# Editing a minibinder against a CENP-V/GFA domain-containing protein

The target was a CENP-V/GFA domain-containing protein.

Target sequence: MRRLAGGCLCGTVGYDVADAFGYAMNCHCGQCRRATGSAFKPFAGIERQHLRLTQGADALLIHGDPGQAHDVHCGRCGSLLWSVVRENAWVHVTLGTLIDVPSIRPQMHIFVGSRAAWHEIADDLPQFEAFPA

Starting binder sequence: GSEEELGAGMSDEEIYRFLTHAAEGSQMTPKKKKEFRKKLSELRKKGELTMQNAMDLHEALVAEDIKEREAQ

The two are predicted to dock like this:
Amino acid sequence: MRRLAGGCLCGTVGYDVADAFGYAMNCHCGQCRRATGSAFKPFAGIERQHLRLTQGADALLIHGDPGQAHDVHCGRCGSLLWSVVRENAWVHVTLGTLIDVPSIRPQMHIFVGSRAAWHEIADDLPQFEAFPA
Amino acid sequence: GSEEELGAGMSDEEIYRFLTHAAEGSQMTPKKKKEFRKKLSELRKKGELTMQNAMDLHEALVAEDIKEREAQ
């Protein structure tokens, strides 16, 4: 099975992941926007066991409670590499940190009700409102 | 974060559309995609479709797909 290399901006943290993502999306929620500093977070989801840290384990910065959903950054440059979700069983890999091109592409936009006022979605992918109450 | 991916407030139509789009673009084989769509439709027909059980089903089929491909 093909593996995709990824890493942070400064090169300190590296990982690889199976090219077998179950889904990919653009998340426009406020937390994703602030975590990336971007109009949205493009991510792809896979079981955690298919992602391997290849270097920089001692440079990781965890945002959030490790017993809950949390974000994994490079502690030196700040790149958001992946988020841990689904009771630690799955990761959402931040697509912009992949060096190799994944076979999957983002398939939809979610939380578009929270999208940045200064950004216009220019594709025709499905958009889902919603889910902050 | 991504912790707000639960489908609170989604109708079963919205859940169905969301999960079918997710699965259609996935790395699963065409066989697994068809199996997912069939099982998702059965949940909807029974009035049992929720975001949680649709996501659980999707995750289970993705995991099966990877195991089958690794066994090749």
């Amino acid at each position: 099975m093909r593996r995709l290399a990824g890493g942070c901006l400064c090169g300190t943290v590296g990982y690889d992941v199976a090219d077998a993502f179950g889904y990919a999306m653009n998340c426009h929620c406020g937390q994703c926007r602030r975590a990336t500093g971007s109009a949205f977070k493009p991510f792809a989801g896979i079981e955690r066991q298919h992602l391997r840290l290849t270097q920089g384990a001692d440079a990781l910065l965890i945002h959030g409670d490790p017993g809950q959903a949390h974000d994994v950054h490079c502690g030196r440059c700040g790149s958001l590499l992946w988020s841990v979700v689904r009771e630690n069983a799955w990761v959402h890999v931040t697509l912009g940190t992949l060096i190799d091109v994944p076979s999957i592409r983002p398939q939809m936009h979610i939380f578009v009700g929270s999208r940045a006022a200064w950004h216009e979605i220019a594709d025709d992918l499905p958009q889902f409102e919603a889910f902050p109450a | 974060g991504s912790e707000e991916e639960l489908g609170a407030g989604m109708s079963d139509e919205e859940i169905y559309r969301f999960l079918t789009h997710a699965a259609e673009g996935s790395q699963m084989t065409p066989k697994k995609k068809k199996e997912f769509r069939k099982k998702l439709s059965e949940l909807r027909k029974k009035g049992e479709l929720t975001m949680q059980n649709a996501m659980d089903l999707h995750e289970a089929l993705v995991a099966e797909d990877i195991k089958e491909r690794e066994a090749q």

All structures and binding outcomes here were predicted computationally, and none has been measured.

## 1. H58E and I66V

Both edits fell in the binder's third helix. H58 hydrogen-bonded to the backbone of target G22 and touched target Y23, while I66 nestled among target M1, A20, I46 and H50.

Predicted affinity dropped sharply, so the starting design remained the current lead. The variant could not be placed reliably on the target. Losing histidine's hydrogen bond or shortening a well-surrounded hydrophobic side chain could each have hurt.

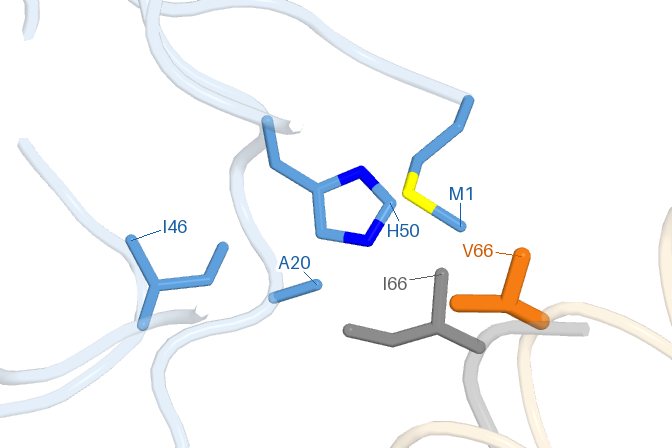
I66V near target M1, A20, I46 and H50, with the variant laid onto the earlier pose (old side chain gray, new one orange, target residues blue). These views use one predicted model apiece and draw its polar contacts as dashes; some don't hold up in repeat predictions, and the text doesn't count them.

## 2. E59M

Binder E59, in the third helix, formed a salt bridge with target R86 and lay against target W90.

With E59M present, the binder's predicted hold tightened, and this variant became the current lead. Methionine kept both neighbors without the salt bridge. Elsewhere, binder M55 and D56 lost their contacts with target R86, and binder H58 left target Y23. A flexible, nonpolar side chain may suit the tryptophan ring and arginine's hydrocarbon stem well enough to outweigh those losses.

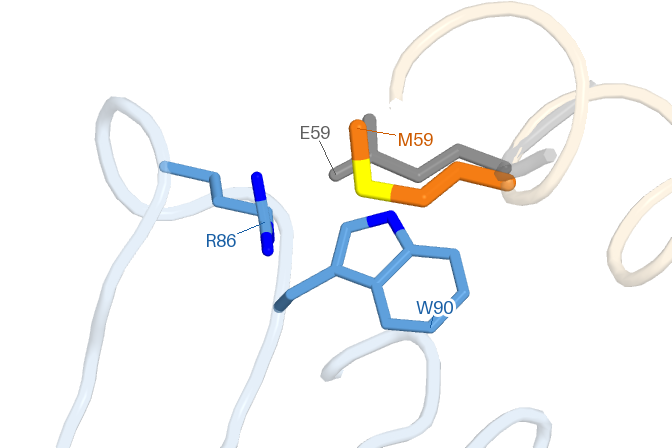
E59M beside target R86 and W90.

## 3. E3Y

E3, in the binder's N-terminal loop, only grazed target H92.

The E3Y variant seemed, in the prediction, to bind about as strongly as the current lead, and was not kept. Tyrosine settled against target Y23 and M25, binder E4 and D56 gained salt bridges to target R86, and binder E5 reached target F111. These added contacts do not explain the flat result.

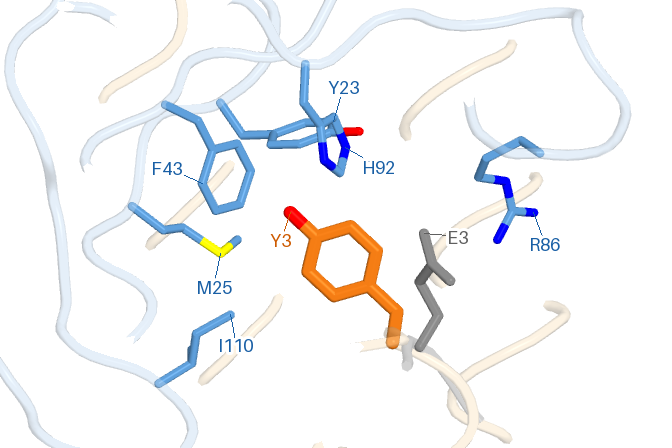
E3Y among target Y23, M25, F43, R86, H92 and I110.

## 4. E5P and L6Q

In the same binder loop, E5 brushed target F131, and L6 rested against target F111 and F131.

With E5P and L6Q included, the binder was expected to track the current lead closely, so neither was retained. Both new residues lightly touched target P132, and the glutamine also skimmed target A133. Binder Q27 gained a hydrogen bond to the backbone of target I104. Leucine's contacts with the aromatic rings were apparently dispensable or compensated.

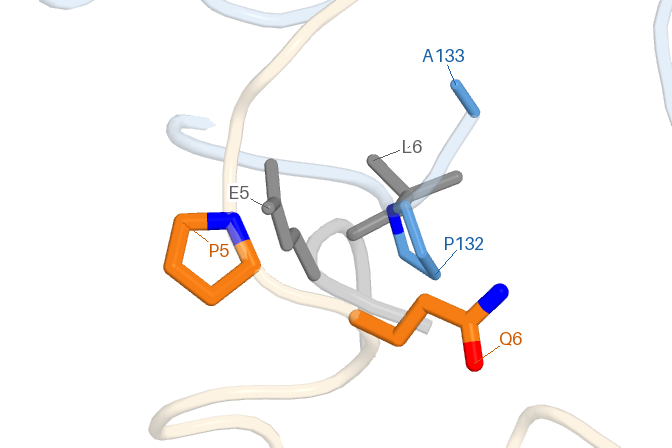
L6Q and E5P near target P132 and A133, with the old binder laid onto the new pose.

## 5. A63M

A63, in the binder's third helix, made only glancing contact with target E47.

A63M probably left the binder binding far less tightly, according to the prediction, and was dropped. No dependable pose emerged. One plausible reading is that methionine did not fit: an alanine with little contact need not have spare room around it.

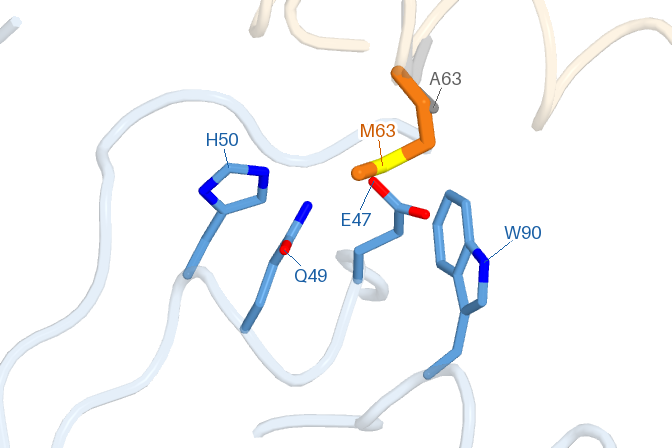
A63M near target E47, Q49, H50 and W90, with the variant laid onto the earlier pose.

## 6. H21I

In the binder's first helix, H21 hydrogen-bonded with target Q107 and also leaned on target M108 and P126.

When H21I was modeled, the complex was stabilized, and the edit joined E59M in the current lead. Isoleucine gave up the hydrogen bonding but kept the same neighbors and reached target F128. Binder Q27 also gained a hydrogen bond to the backbone of target I104. A patch of methionine, proline and phenylalanine is largely nonpolar, which probably favored a branched hydrocarbon over a polar ring.

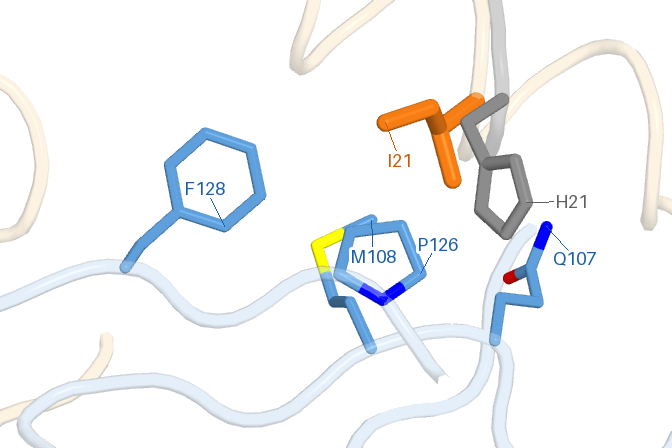
H21I against target Q107, M108, P126 and F128.

## 7. E3M and L6K

In the current lead's N-terminal loop, E3 now formed a salt bridge with target K41 and touched target F43 and H92. Binder L6 lay on target I110 and F111.

Predicted affinity came out flat, and the pair was set aside. Methionine moved to target F111, while lysine just reached target A130. Binder F18 and M55 picked up target F131, and binder M51 met target P132. The loop may be able to trade one arrangement for another at little cost.

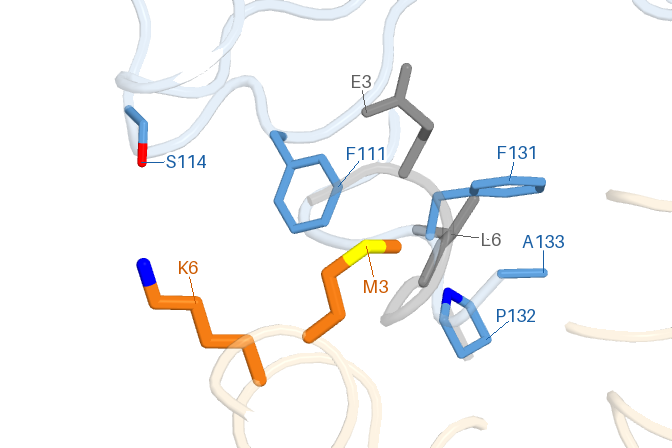
E3M and L6K near target F111, S114, F131, P132 and A133, with the old binder laid onto the new pose.

## 8. G1E

G1, at the binder's very tip, was in faint contact with target Q31.

With G1E in place, the binder's predicted grip held steady, and the current lead was unchanged. Glutamate lay against target C29 and F111, but a chain end is often mobile, so such contacts may add little.

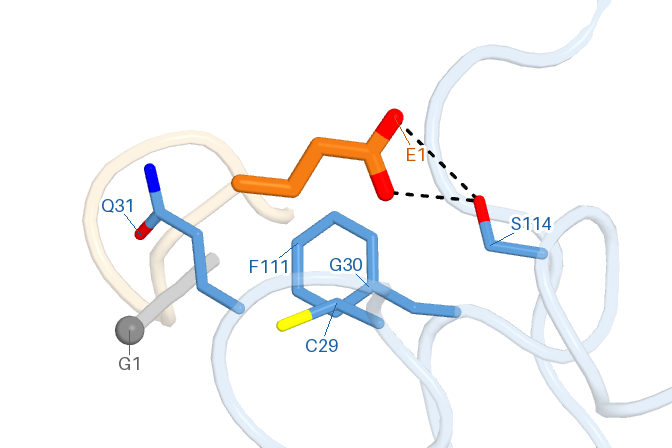
G1E near target C29, G30, Q31, F111 and S114, with the old binder laid onto the new pose.

## 9. I21F and M59R

Binder I21 sat against target Q107, M108, P126 and F128, and binder M59 against target R86 and W90.

The modeled variant appeared to bind much less strongly than the current lead and was discarded. Its position on the target was uncertain. Phenylalanine may have been too bulky, or the new arginine may have been repelled by target R86; the pairing cannot separate these possibilities.

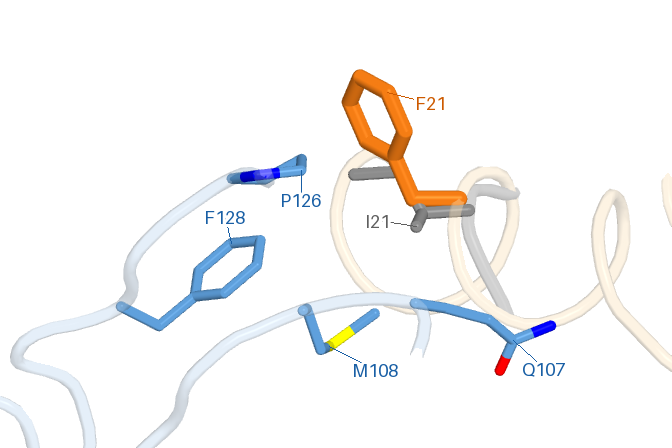
I21F beside target Q107, M108, P126 and F128.

## 10. Q27H and M59K

Q27, in the loop after the binder's first helix, touched target A20, F21, S103 and I104, hydrogen-bonding to the backbones of F21 and I104. Binder M59 spanned target R86 and W90.

As long as both edits were included, the binder was predicted to fall far short of the current lead, which stood. Histidine kept the backbone pairing with target F21 but shifted from target S103 and I104 to D19. Lysine retained only target W90. New contacts from binder E3 to target R86 and binder H58 to target Y23 evidently did not compensate. Charge repulsion at binder position 59 was again a suspect, though the histidine could also be responsible.

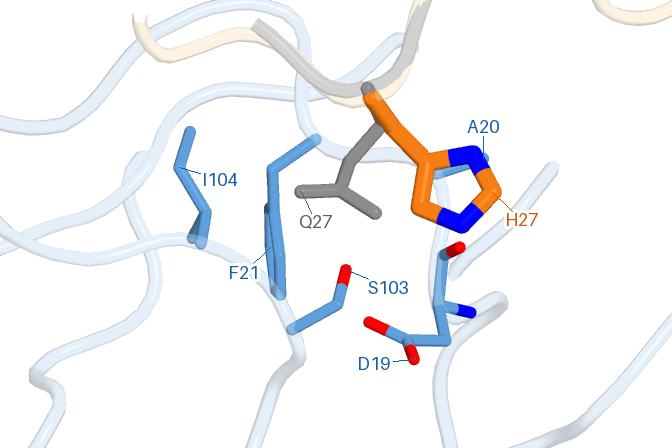
Q27H among target D19, A20, F21, S103 and I104.

## 11. A8L and H58V

Binder loop residue A8 skimmed target F131, while binder H58 hydrogen-bonded to the backbone of target G22.

The prediction was that these edits left binding much looser, and neither was kept. Leucine still only grazed target F131, and valine touched target G22 without a hydrogen bond. Contacts shifted elsewhere too, with binder M59 trading target R86 for Y23 and binder L6 leaving target F111. Both variants that replaced H58 fared badly, suggesting that its hydrogen bond matters, although neither isolated it.

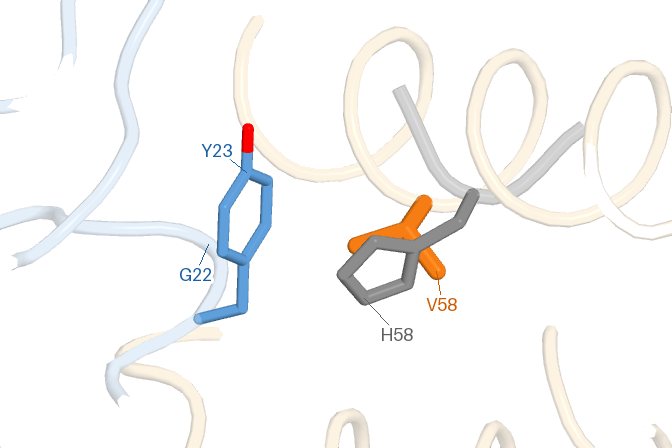
H58V beside target G22 and Y23.

## 12. L6V and A8G

In the binder's N-terminal loop, L6 contacted target I110 and F111, and A8 lay at the edge of target F131.

When L6V and A8G were modeled, the complex was essentially unaffected, and the current lead stayed. Valine only brushed target A130, F131 and P132, and glycine had no lasting partner. Binder F18 gained target F131 and binder M51 gained target P132, perhaps offsetting what the loop gave up.

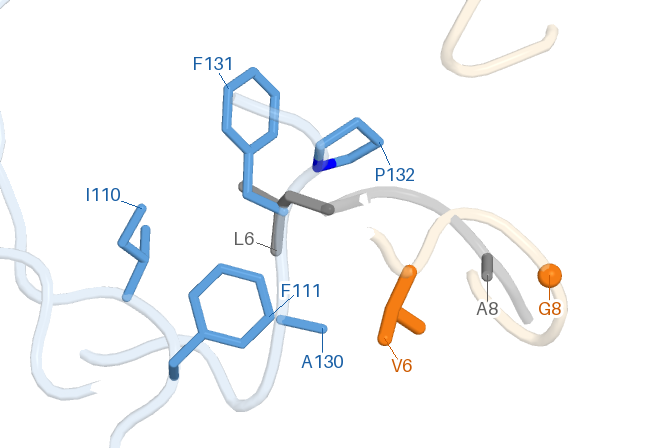
L6V and A8G near target I110, F111, A130, F131 and P132.

## 13. V62Q

V62, in the binder's third helix, rested against target G22 and W90.

Predicted affinity went down, so valine stayed. Glutamine kept both contacts and even added a hydrogen bond to the backbone of target A20. Stripping water from a polar amide has a cost, which the new bond may not have repaid.

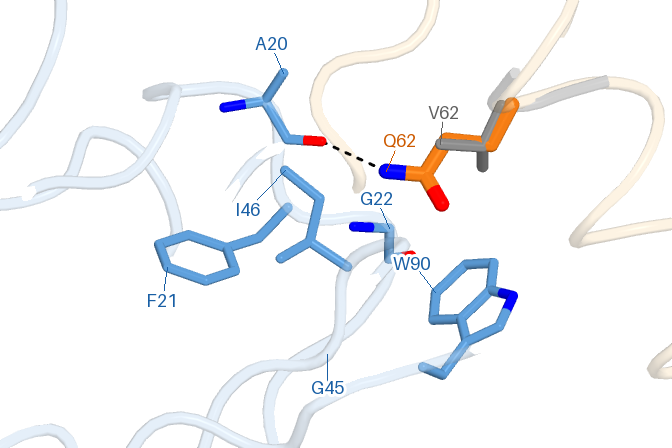
V62Q among target A20, F21, G22, G45, I46 and W90.

## 14. S26D

S26, in the loop after the binder's first helix, sat against target G22.

With S26D present, the binder's predicted hold loosened greatly, and the edit was rejected. There was no trustworthy pose to inspect. Because glycine has no side chain, the serine lay directly against target backbone, where a larger, negatively charged group may be hard to accommodate.

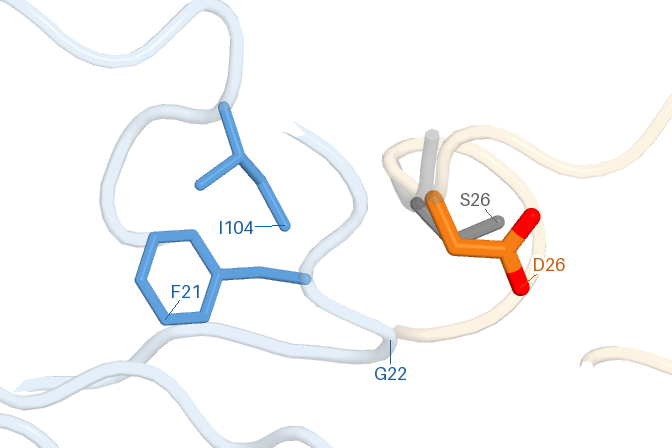
S26D near target F21, G22 and I104.

## 15. E14S

E14, in the binder's first helix, made marginal contact with target F128.

The E14S variant seemed to match the current lead in predicted binding and was not adopted. Serine's contact with target F128 was just as slight, suggesting a peripheral position where neither length nor charge counted for much.

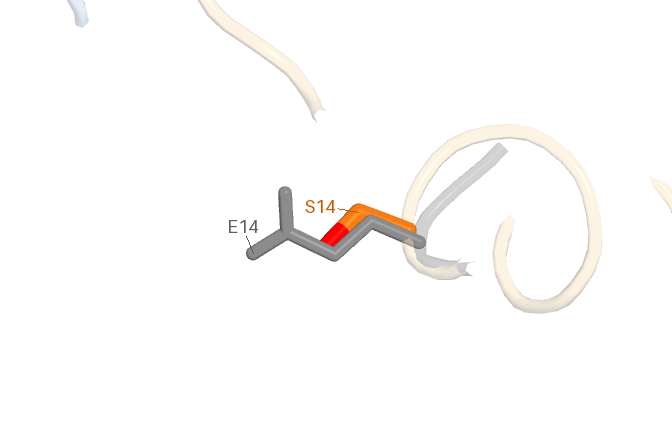
E14S, with no target residue close enough to be drawn.

## 16. A8K and Q27S

These edits fell in separate binder loops. A8 grazed target F131, while Q27 stretched from target A20 and F21 across to S103 and I104.

With both included, the binder was expected to outbind the current lead, and the variant took its place. Lysine made fuller contact with target F131, plausibly through its long hydrocarbon stem. Serine let go of target S103 and I104 but hydrogen-bonded to the backbones of target A20 and F21, preserving the main-chain pairing with F21. Either edit, or both, could account for the gain.

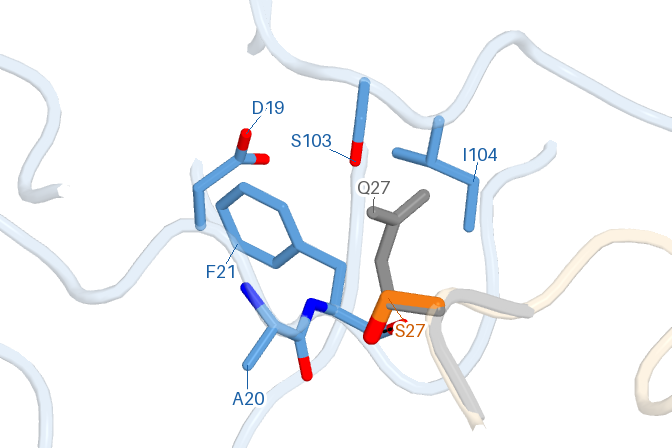
Q27S among target D19, A20, F21, S103 and I104.

## 17. S2F and S26E

Binder S2, near the N-terminus, lightly touched target C29, Q31 and F111. Binder S26 still lay against target G22.

S2F and S26E together probably left binding far weaker, by the prediction, and were not carried forward. The binder found no convincing placement. The result echoed S26D, pointing to a poor fit for acidic side chains at binder position 26, although the phenylalanine may have contributed.

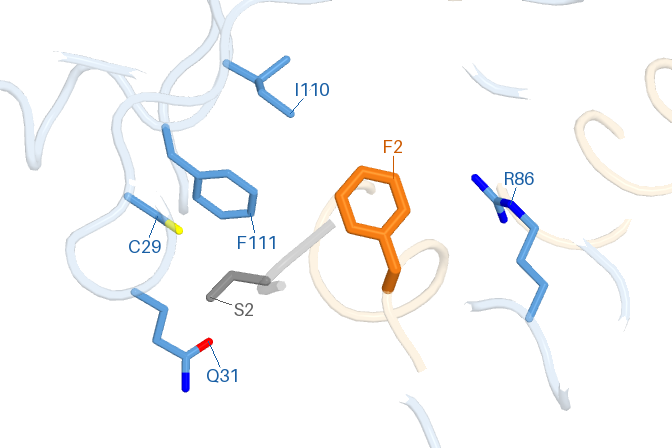
S2F near target C29, Q31, R86, I110 and F111, with the variant laid onto the earlier pose.

## 18. S27Q and M51F

Binder S27 hydrogen-bonded to the backbones of target A20 and F21. M51, in the binder's third helix, had no consistent target contact.

When S27Q and M51F were modeled, the complex was stabilized, and this variant became the current lead. The restored glutamine touched target A20, S103 and I104 without serine's hydrogen bonds, while phenylalanine found no steady partner on the target. Farther away, binder S2 gained a backbone hydrogen bond to target Q31, and binder E4 met target A69 and V85. Phenylalanine may have adjusted the binder's own packing, but the contacts do not settle which edit helped.

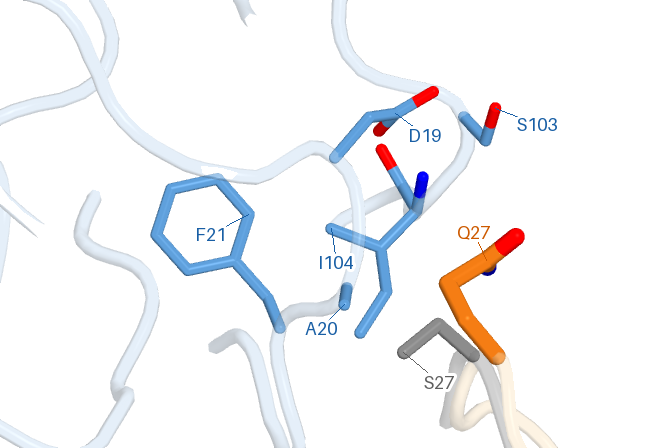
S27Q among target D19, A20, F21, S103 and I104.

## What this target wants from a binder

Variant 18 was the best overall, with predicted binding far better than the starting design's. It carried A8K, H21I, M51F and E59M, with position 27 back at glutamine.

Final binder sequence: GSEEELGKGMSDEEIYRFLTIAAEGSQMTPKKKKEFRKKLSELRKKGELTFQNAMDLHMALVAEDIKEREAQ

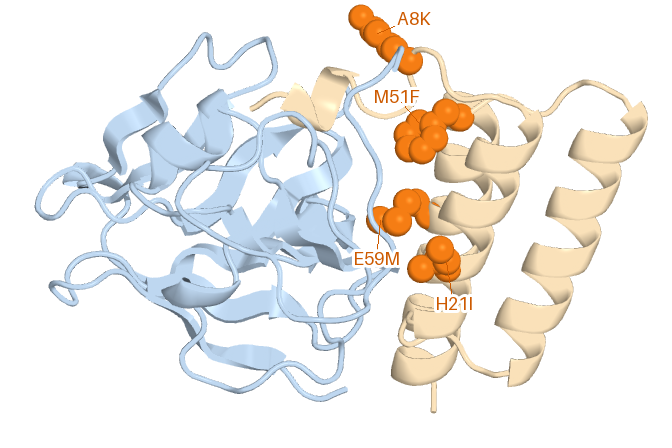
The final complex, with the target pale blue, the binder pale orange and side chains that differ from the start shown as orange spheres.

The predictions favor nonpolar side chains on two binder helices. In the first, F18 and I21 covered the target patch around M108 and F128. In the third, M55 and M59 met target Y23 and W90, V62 sat over target G22, and I66 lay among target M1, A20, I46 and H50. Single edits gave the clearest evidence: isoleucine beat histidine at binder position 21, methionine beat glutamate at 59, and valine beat glutamine at 62.

Around target G22, the predictions favor keeping the binder's small S26 and, less certainly, its hydrogen-bonding H58. Glutamine and serine each appeared at binder position 27 in an improved variant, while binder K8 and F51 were supported only as parts of pairs. Most edits to the N-terminal loop rearranged contacts without changing predicted binding.

On the binder, the predictions argue against acidic residues at position 26, methionine in place of the small A63, and possibly a positive charge at 59, which was only tried alongside other edits.